# Fitting a nanobody to an archaeal DUF424 protein

A surface that mixes greasy side chains with polar groups asks a binder to cover the former while replacing the hydrogen bonds that the latter make with water. That was the problem posed by this DUF424 family protein from a Candidatus Woesearchaeota archaeon, whose site combined strand valines and leucines with histidine, amides and acidic loops. All structures and binding outcomes here were computational predictions, not experimental measurements.

Target, possibly a single domain: MRCVRSKTSCKIIYIIKIYARLLSHTMMIVKIHKCPDGRKVIAVCDPDVLGKKFEKGELQLDLTTDFYKGEEKDKDELLAEIRKGSCNVNIAGKKSVAFFVESKIIEEDNIIEVDGVPHAQAVIIMDD

Starting nanobody: EVQLVESGGGLVQAGGSLRLSCVASGISKLSVNMAWYRQPPGNERDWVATINYNNPLYADSVKGRFTVSRDNAKNTLYLQMNSLEPEDTATYYCWDQQRLIWGQGTLVTVSS

Predicted complex (target, then binder):
């Protein structure tokens, strides 16, 4: 651990590094939908947006429906599900979208914002 | 009740074009993301395209030939299909992912 400030700052940086390791287990709400073609649509959202409806102009992002009503999963559990096969992902919320950007699954150009809530989608193709 | 109604299907020769429409009723605002699927005769529904506001995604089999678009004022989703091939023959369905609602479908037949 590298200290960059006063003794108080070193203590805070150490705590932050422990917390960052714990925060790597950020929980997302994940719902797996199996489409008739056998392809999966994986809905992913932040817990704090679930059950809410957001509107901007003529657009609506509605997280009150069963589409997003899934189970809590950490990043490793979500990645394991994605790796099982090709899927479409539908992502809402700052933390969930940030995870997929950091994983290089989506690009920032693909992100829209509805009433302060970022939203994106992607197609993930897995090689046989 | 929210309903999605597709239209614009029909018989067309290979190389031709069609424009499909999907009108959403029973809602005041179209969902941010919408999708088109198709079901070839005797097969399962295949994904065709998804649009996230103005950001479309396409299946490889239709990329460059099909264009998905939306008119939010009319609560309508469109699929412009160009350079149609016999393999594009299918019933085309509109899907509202957030509401988990499918339309009734519109048949597209592409002849040789």
């Amino acid at each position: 651990m590298r200290c960059v400030r006063s003794k108080t700052s070193c203590k805070i940086i150490y705590i932050i590094k422990i917390y960052a390791r714990l925060l790597s287990h950020t929980m997302m709400i994940v719902k797996i939908h199996k489409c008739p073609d056998g392809r999966k649509v994986i809905a992913v959202c932040d817990p704090d947006v679930l059950g809410k409806k957001f509107e901007k102009g003529e657009l609506q992002l509605d997280l009150t429906t069963d589409f997003y009503k899934g189970e809590e999963k950490d990043k490793d559990e979500l990645l394991a599900e994605i790796r099982k096969g090709s899927c479409n992902v539908n992502i809402a919320g700052k933390k969930s979208v940030a995870f997929f950007v950091e994983s290089k699954i989506i690009e920032e150009d693909n992100i829209i914002e509805v009433d302060g809530v970022p939203h994106a989608q992607a197609v993930i193709i897995m090689d046989d | 009740e929210v309903q999605l109604v597709e239209s614009g299907g029909g018989l067309v020769q290979a190389g031709g074009s069609l424009r499909l429409s999907c009108v959403a009723s029973g809602i005041s605002k179209l969902s941010v993301n919408m999708a088109w699927y198709r079901q070839p005769p005797g097969n399962e529904r295949d994904w065709v395209a998804t649009i996230n506001y103005n950001n479309p995604l396409y299946a490889d089999s239709v990329k460059g030939r099909f264009t998905v678009s939306r008119d939010n004022a009319k609560n309508t989703l469109y699929l412009q299909m160009n350079s149609l091939e016999p393999e594009d023959t299918a019933t085309y369905y509109c899907w509202d992912q957030q509401r988990l609602i499918w339309g009734q479908g519109t048949l597209v037949t592409v002849s040789s």

Numbering ran sequentially along each chain, without an antibody scheme. Every change was made in the binder, and each variant was compared with the parent sequence, the best design up to that point.

## N52L, N55R and L57I

In CDR2, N52 lay against target I112 and Q121, N55 only grazed the target's D109–I112 loop and Q121, and L57 rested on target Q121–V123. The modelled interaction got stronger, and this variant became the parent sequence.

L52 added contacts with target H119 and A120, R55 hydrogen-bonded to the target backbone at D109 and I111, and I57 kept the same partners. Leucine plausibly covered the strand better while arginine reached the loop's carbonyls, although their contributions were not separated here.

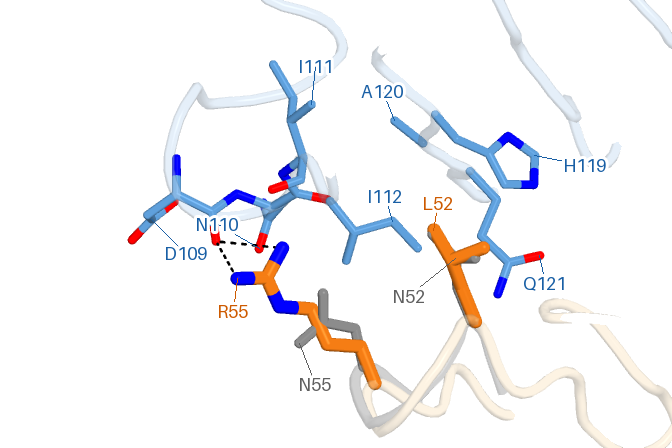
N52L and N55R beside target D109–I112 and H119–Q121, with old side chains gray, new ones orange and target residues blue. Throughout, dashed lines are the polar contacts of just the one model drawn; a bond that most other predictions lack is treated as absent in the text.

## L30G, I57S and Q98R

L30 in CDR1 paired its backbone with target E58 and Q60, and I57 covered target Q121–V123. Q98 in CDR3 hydrogen-bonded to target Q60, D62 and T65. The variant scored below the parent sequence.

G30 preserved the backbone pairing, but S57 had no lasting contact. R98 lay against target L61, D62, F67 and Y68 without glutamine's hydrogen bonds. Lost packing at 57 or lost polar contacts at 98 could each have contributed.

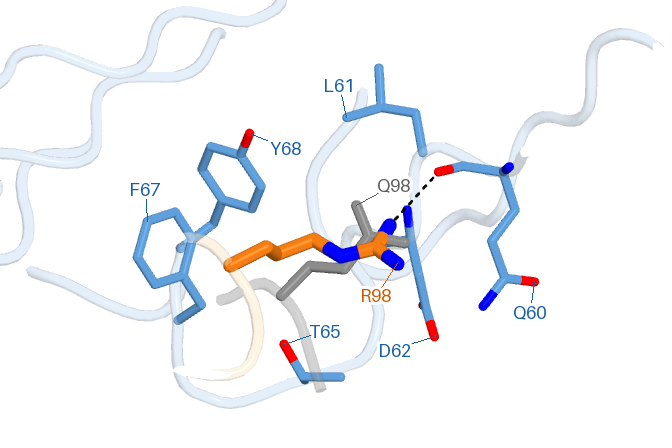
Q98R near target Q60–D62, T65, F67 and Y68.

## L30F, Q98N and L100R

Alongside the backbone pairing of L30 and the hydrogen bonds of Q98, this variant altered CDR3's L100, which touched target D66 and F67. The calculation strongly disfavored it.

No reliable binding geometry emerged. Asparagine may have been too short for glutamine's partners, or arginine a poor substitute for a nonpolar contact, but no single cause could be assigned.

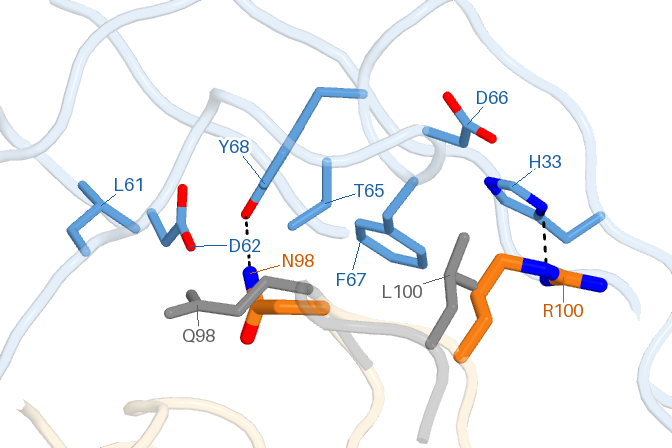
Q98N and L100R near target H33, L61, D62 and T65–Y68.

## K29R, R55L and Q98G

K29 in CDR1 formed a salt bridge with target E55, R55 bonded to the target's D109 loop, and Q98 bonded around target D62. The modelled interaction became much weaker.

The binder could not be placed with confidence. Arginine retained the charge at 29, whereas leucine and glycine offered no side-chain hydrogen bonds, a possible cost in both CDR2 and CDR3.

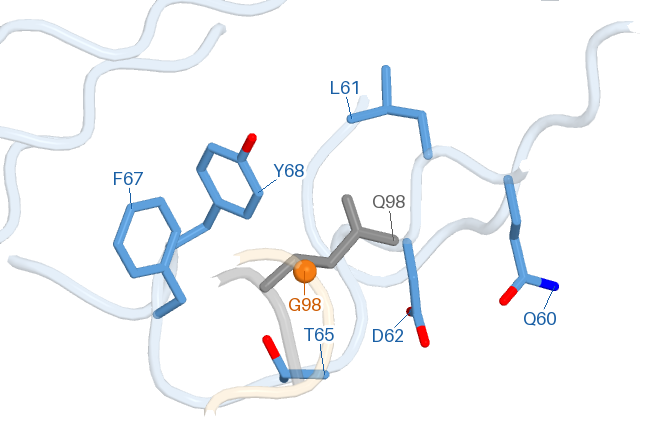
Q98G near target Q60–D62, T65, F67 and Y68, with the variant laid onto the earlier design's pose.

## S31R and Y53S

S31 in CDR1 brushed target L59 and Q60, while Y53 in CDR2 leaned on target K56, L59 and I112. This pair scored far below the parent sequence.

The model settled on no dependable arrangement. Serine may have left the target's aliphatic patch uncovered, and arginine may have crowded its edge.

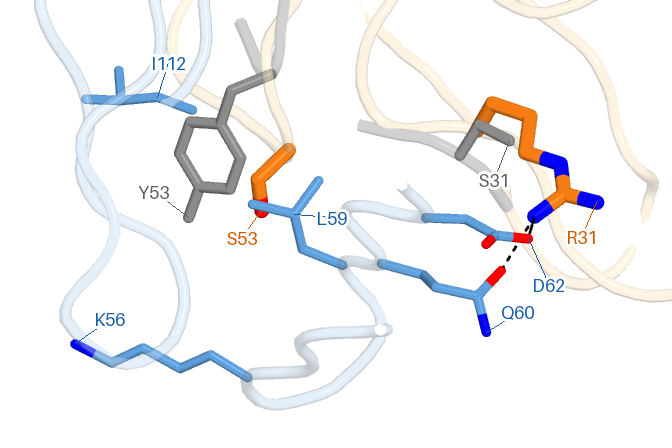
Y53S and S31R near target K56, L59, Q60, D62 and I112.

## S28T and V32P

In CDR1, S28 made no persistent target contact. V32 sat against target L59–L61 and V114 and paired its backbone with Q60. The calculation favored the variant, which became the parent sequence.

The binder shifted. T28 remained uninvolved, P32 only skimmed target Q60 and H119, and K29 lost its salt bridge. Meanwhile, framework Y37 gained packing against target R39 and a hydrogen bond to target N88, and binder N33 bonded to target Q121. Proline restricts the backbone and lacks an amide hydrogen, so it may have encouraged this new seating, although it was not tested apart from S28T.

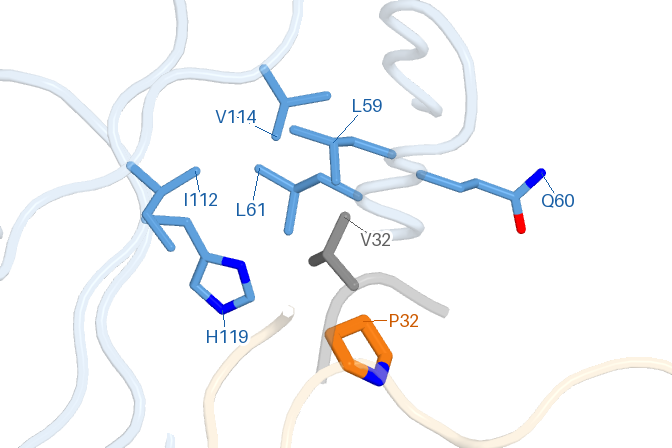
V32P beside target L59–L61, I112, V114 and H119.

## L52N and Q97Y

L52 covered target I112 and H119–Q121. In CDR3, Q97 touched target V41 and F67 and hydrogen-bonded to N90. Replacing both made the modelled interaction far weaker.

There was no trustworthy pose to inspect. Losing nonpolar cover in one loop while enlarging a polar contact in another may have unsettled both parts of the interface.

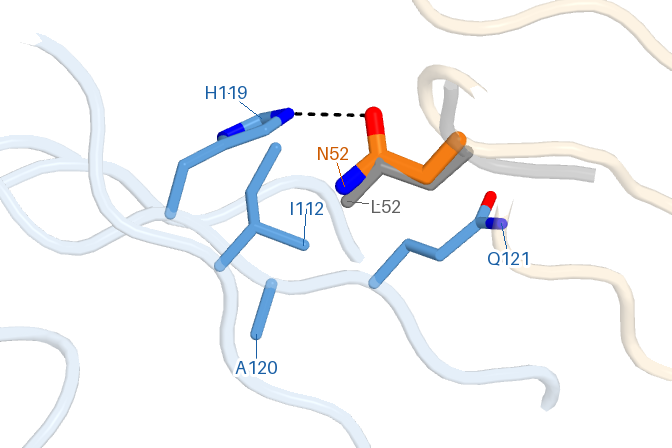
L52N beside target I112 and H119–Q121.

## L52R, Y53P and L100P

L52 lay on the target's H119–Q121 strand, and L100 touched target H33. Y53 now contacted target L59, I112, V114 and H119, with hydrogen bonds to H119 and the Q60 backbone. The variant was heavily disfavored by the calculation.

Its placement was uncertain. The changes put a charge at a packing position, removed the tyrosine ring and constrained two loops, any of which might have been costly.

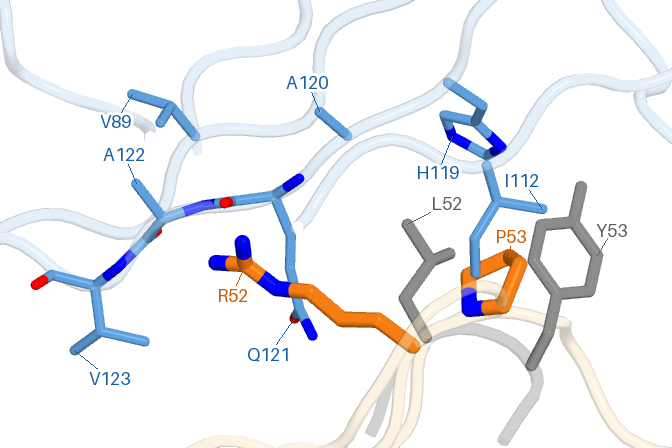
Y53P and L52R near target V89, I112 and H119–V123, with the variant laid onto the earlier design's pose.

## P32V, L52N and R55N

These changes restored three starting residues. P32 had lightly touched target Q60 and H119, L52 had covered target I112 and H119–Q121, and R55 had bonded to target D109 and Q121 while lying on I112. The result scored well below the parent sequence.

The binder moved, and Y53 lost its hydrogen bond to target H119. V32 met target Q60 and N52 bonded to H119, but N55 hardly reached I112. Reduced CDR2 packing and the altered seating probably outweighed the new contacts.

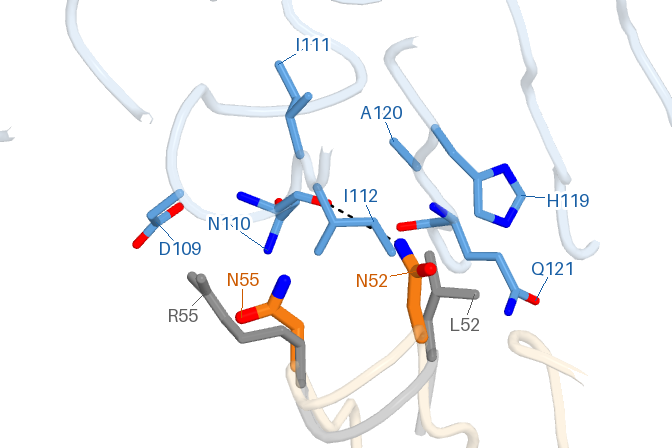
L52N and R55N near target D109–I112 and H119–Q121.

## Q98L

In the current parent sequence, Q98 rested against target F67. With leucine in its place, the modelled interaction got much weaker.

No convincing complex was predicted. The contacts did not explain this, since leucine would ordinarily suit a phenylalanine neighbor. Glutamine's polarity or unbranched stem may have mattered.

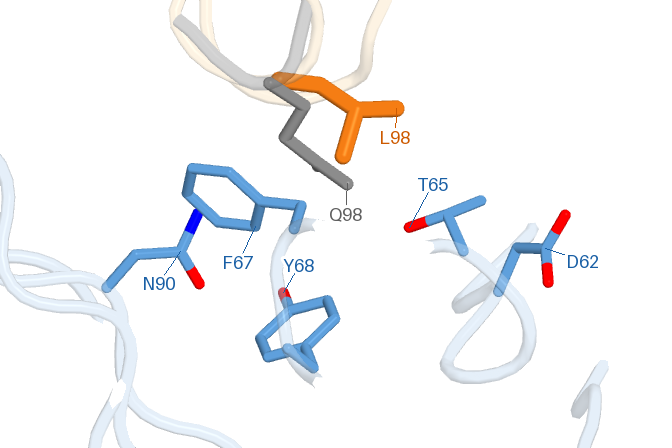
Q98L near target D62, T65, F67, Y68 and N90, with the variant laid onto the earlier design's pose.

## L52N

This variant changed only L52, the residue covering target I112 and H119–Q121. It scored below the parent sequence.

N52 hydrogen-bonded to target H119 and still touched Q121, but no longer packed against I112 or A120. Since the two side chains are similar in size, the comparison suggested that nonpolar coverage was worth more here than an added hydrogen bond.

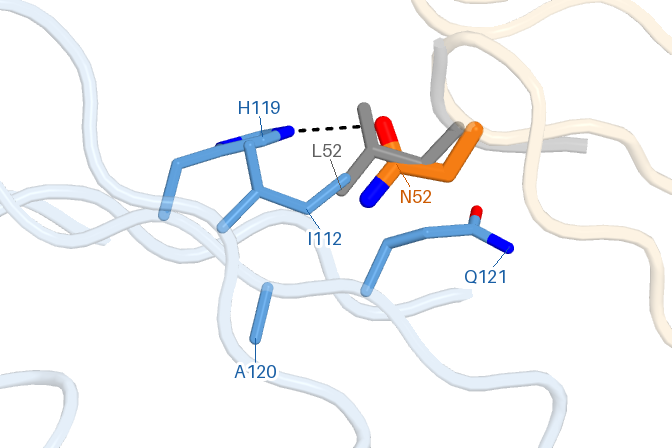
L52N alone, next to target I112 and H119–Q121.

## Q97Y

Q97 contacted target V41 and F67 and bonded to N90. Tyrosine at this position was disfavored by the calculation.

Y97 kept target V41 but bonded to N88 instead of N90, and binder W95 moved from target V41 to C35. The ring apparently disturbed its neighbor's fit. Q97Y and L52N were thus each unfavorable alone, consistent with the larger predicted loss when combined.

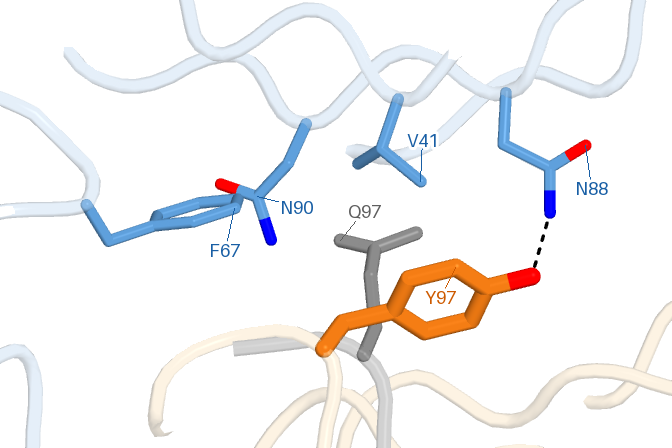
Q97Y among target V41, F67, N88 and N90.

## N33P

Binder N33, following P32 in CDR1, hydrogen-bonded to target Q121. The modelled interaction got stronger with proline, and the change was carried into the parent sequence.

P33 made only glancing contact with target N90 and Q121. However, P32 settled against target H119 and Q98 gained a hydrogen bond to target N90, while Q97 left F67. The benefit was probably indirect, with consecutive prolines holding CDR1 in a shape that let other residues fit.

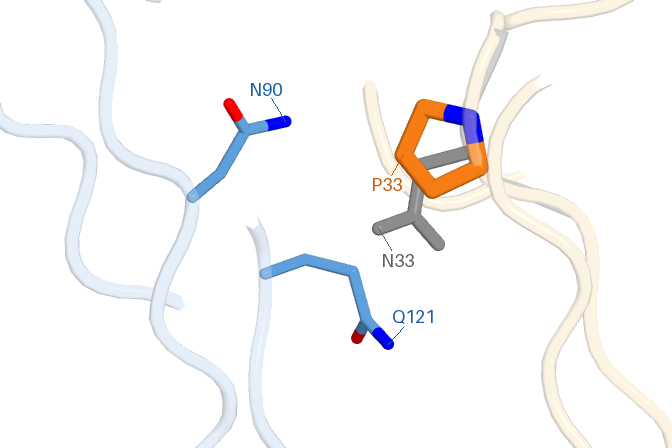
N33P near target N90 and Q121.

## I57T and Q97W

I57 lay at the fringe of target N110, Q121 and V123, while Q97 touched target V41 and bonded to N90. The variant fell far below the parent sequence in the calculation.

T57 had no stable partner. W97 contacted target V41, N88 and Q121 but lacked the N90 bond, and W95 lost its packing on N88. This resembled Q97Y, suggesting again that a ring competed with W95, although I57T may have shared the cost.

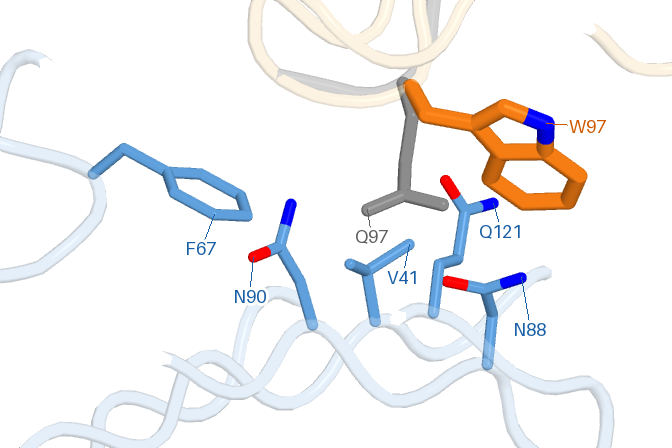
Q97W among target V41, F67, N88, N90 and Q121.

## P32T and R55G

P32 rested on target H119, and R55 lay on target I112 while bonding to the D109 backbone. The modelled interaction weakened sharply.

In a shifted pose, T32 bonded through its backbone to target Q121, and G55 had no regular contact. Framework Y37 lost target R39 and N88, and W47 lost target V123. Loosening CDR1 while removing a CDR2 anchor may have let the binder slide.

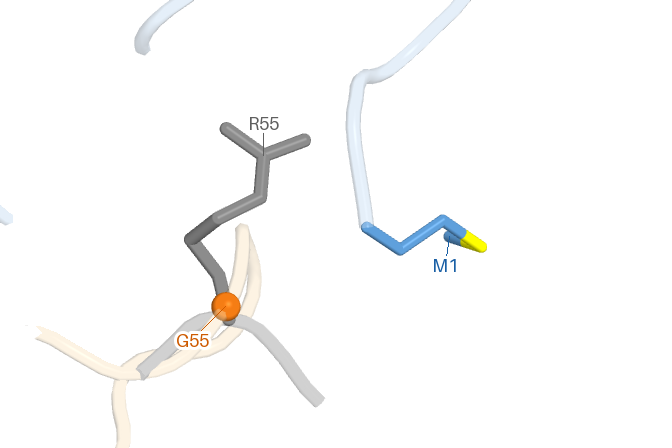
R55G with target M1 drawn, and the old binder laid onto the new pose.

## R55D and Q98I

R55 reached the backbone of target D109, while Q98 touched target F67 and bonded to N90. The calculation disfavored this pair by a wide margin.

It yielded no credible pose. Aspartate could not donate arginine's hydrogen bond and might have been repelled by the acidic loop, while isoleucine could not bond to target N90.

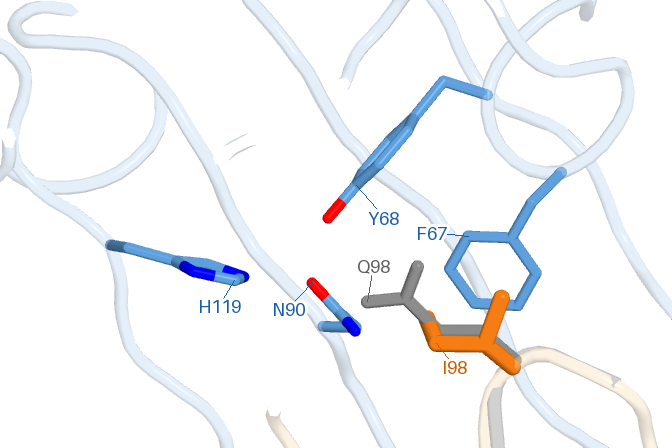
Q98I near target F67, Y68, N90 and H119, with the variant laid onto the earlier design's pose.

## Y53W and R55Y

Y53 packed against target L59, Q60, I112, V114 and H119, bonding to H119 and the Q60 backbone. R55 contacted target I112 and D109. The variant scored much lower than the parent sequence.

W53 kept the packing and added target L61, and Y55 retained I112, but neither reproduced the hydrogen bonds. Q98 also lost its bond to target N90. Extra aromatic surface apparently did not repay these polar losses.

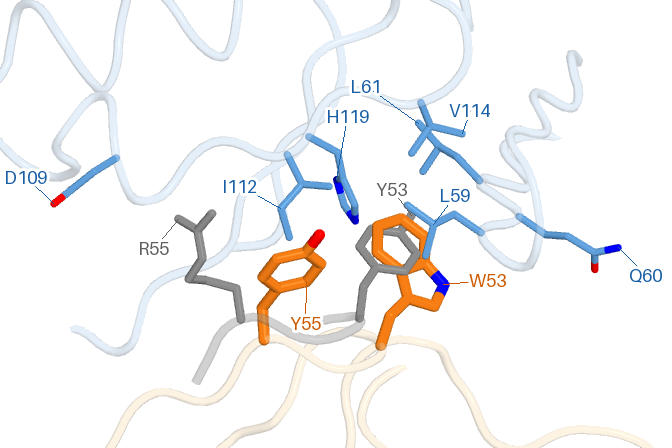
Y53W and R55Y near target L59–L61, D109, I112, V114 and H119.

## What the target wants from a binder

The best design carried S28T, V32P, N33P, N52L, N55R and L57I. It scored far above the starting nanobody, with a confidently predicted interface.

Final sequence: EVQLVESGGGLVQAGGSLRLSCVASGITKLSPPMAWYRQPPGNERDWVATILYNRPIYADSVKGRFTVSRDNAKNTLYLQMNSLEPEDTATYYCWDQQRLIWGQGTLVTVSS

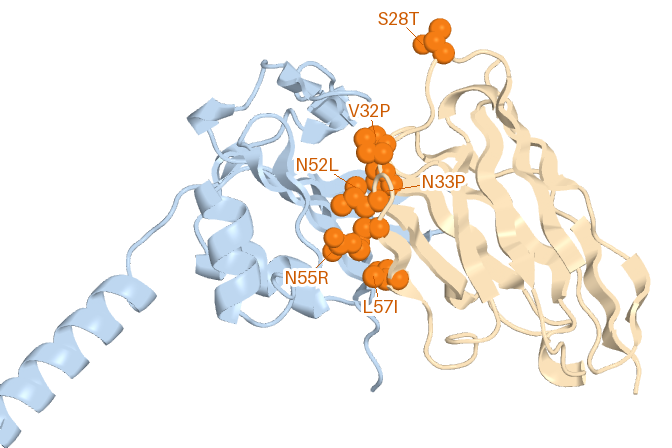
The whole final complex, with the target pale blue, the binder pale orange and side chains differing from the start as orange spheres.

In CDR2, the predictions favored nonpolar L52 over target H119–Q121, Y53 combining a ring on target L59, I112 and V114 with hydrogen bonds to Q60 and H119, and a long donor, R55, reaching the target D109 backbone. Only the preference at 52 was isolated. In CDR1, they favored prolines at 32 and 33, probably for loop shape.

In CDR3, they favored glutamines at 97 and 98, both bonded to target N90, beside hydrophobic W95 and L100 on target V41. Framework residues completed the modelled interface, with Y37 at target R39 and N88, W47 on V123, T50 on Q121 and W102 at D37 and R39, though none was varied.

The calculation argued against asparagine at 52, rings at 97 and leucine at 98. Every variant replacing Y53 or R55 also scored far lower, always with other changes present. Overall, the predictions favored keeping nonpolar cover on the target's strands without trading the neighboring hydrogen bonds for bulk.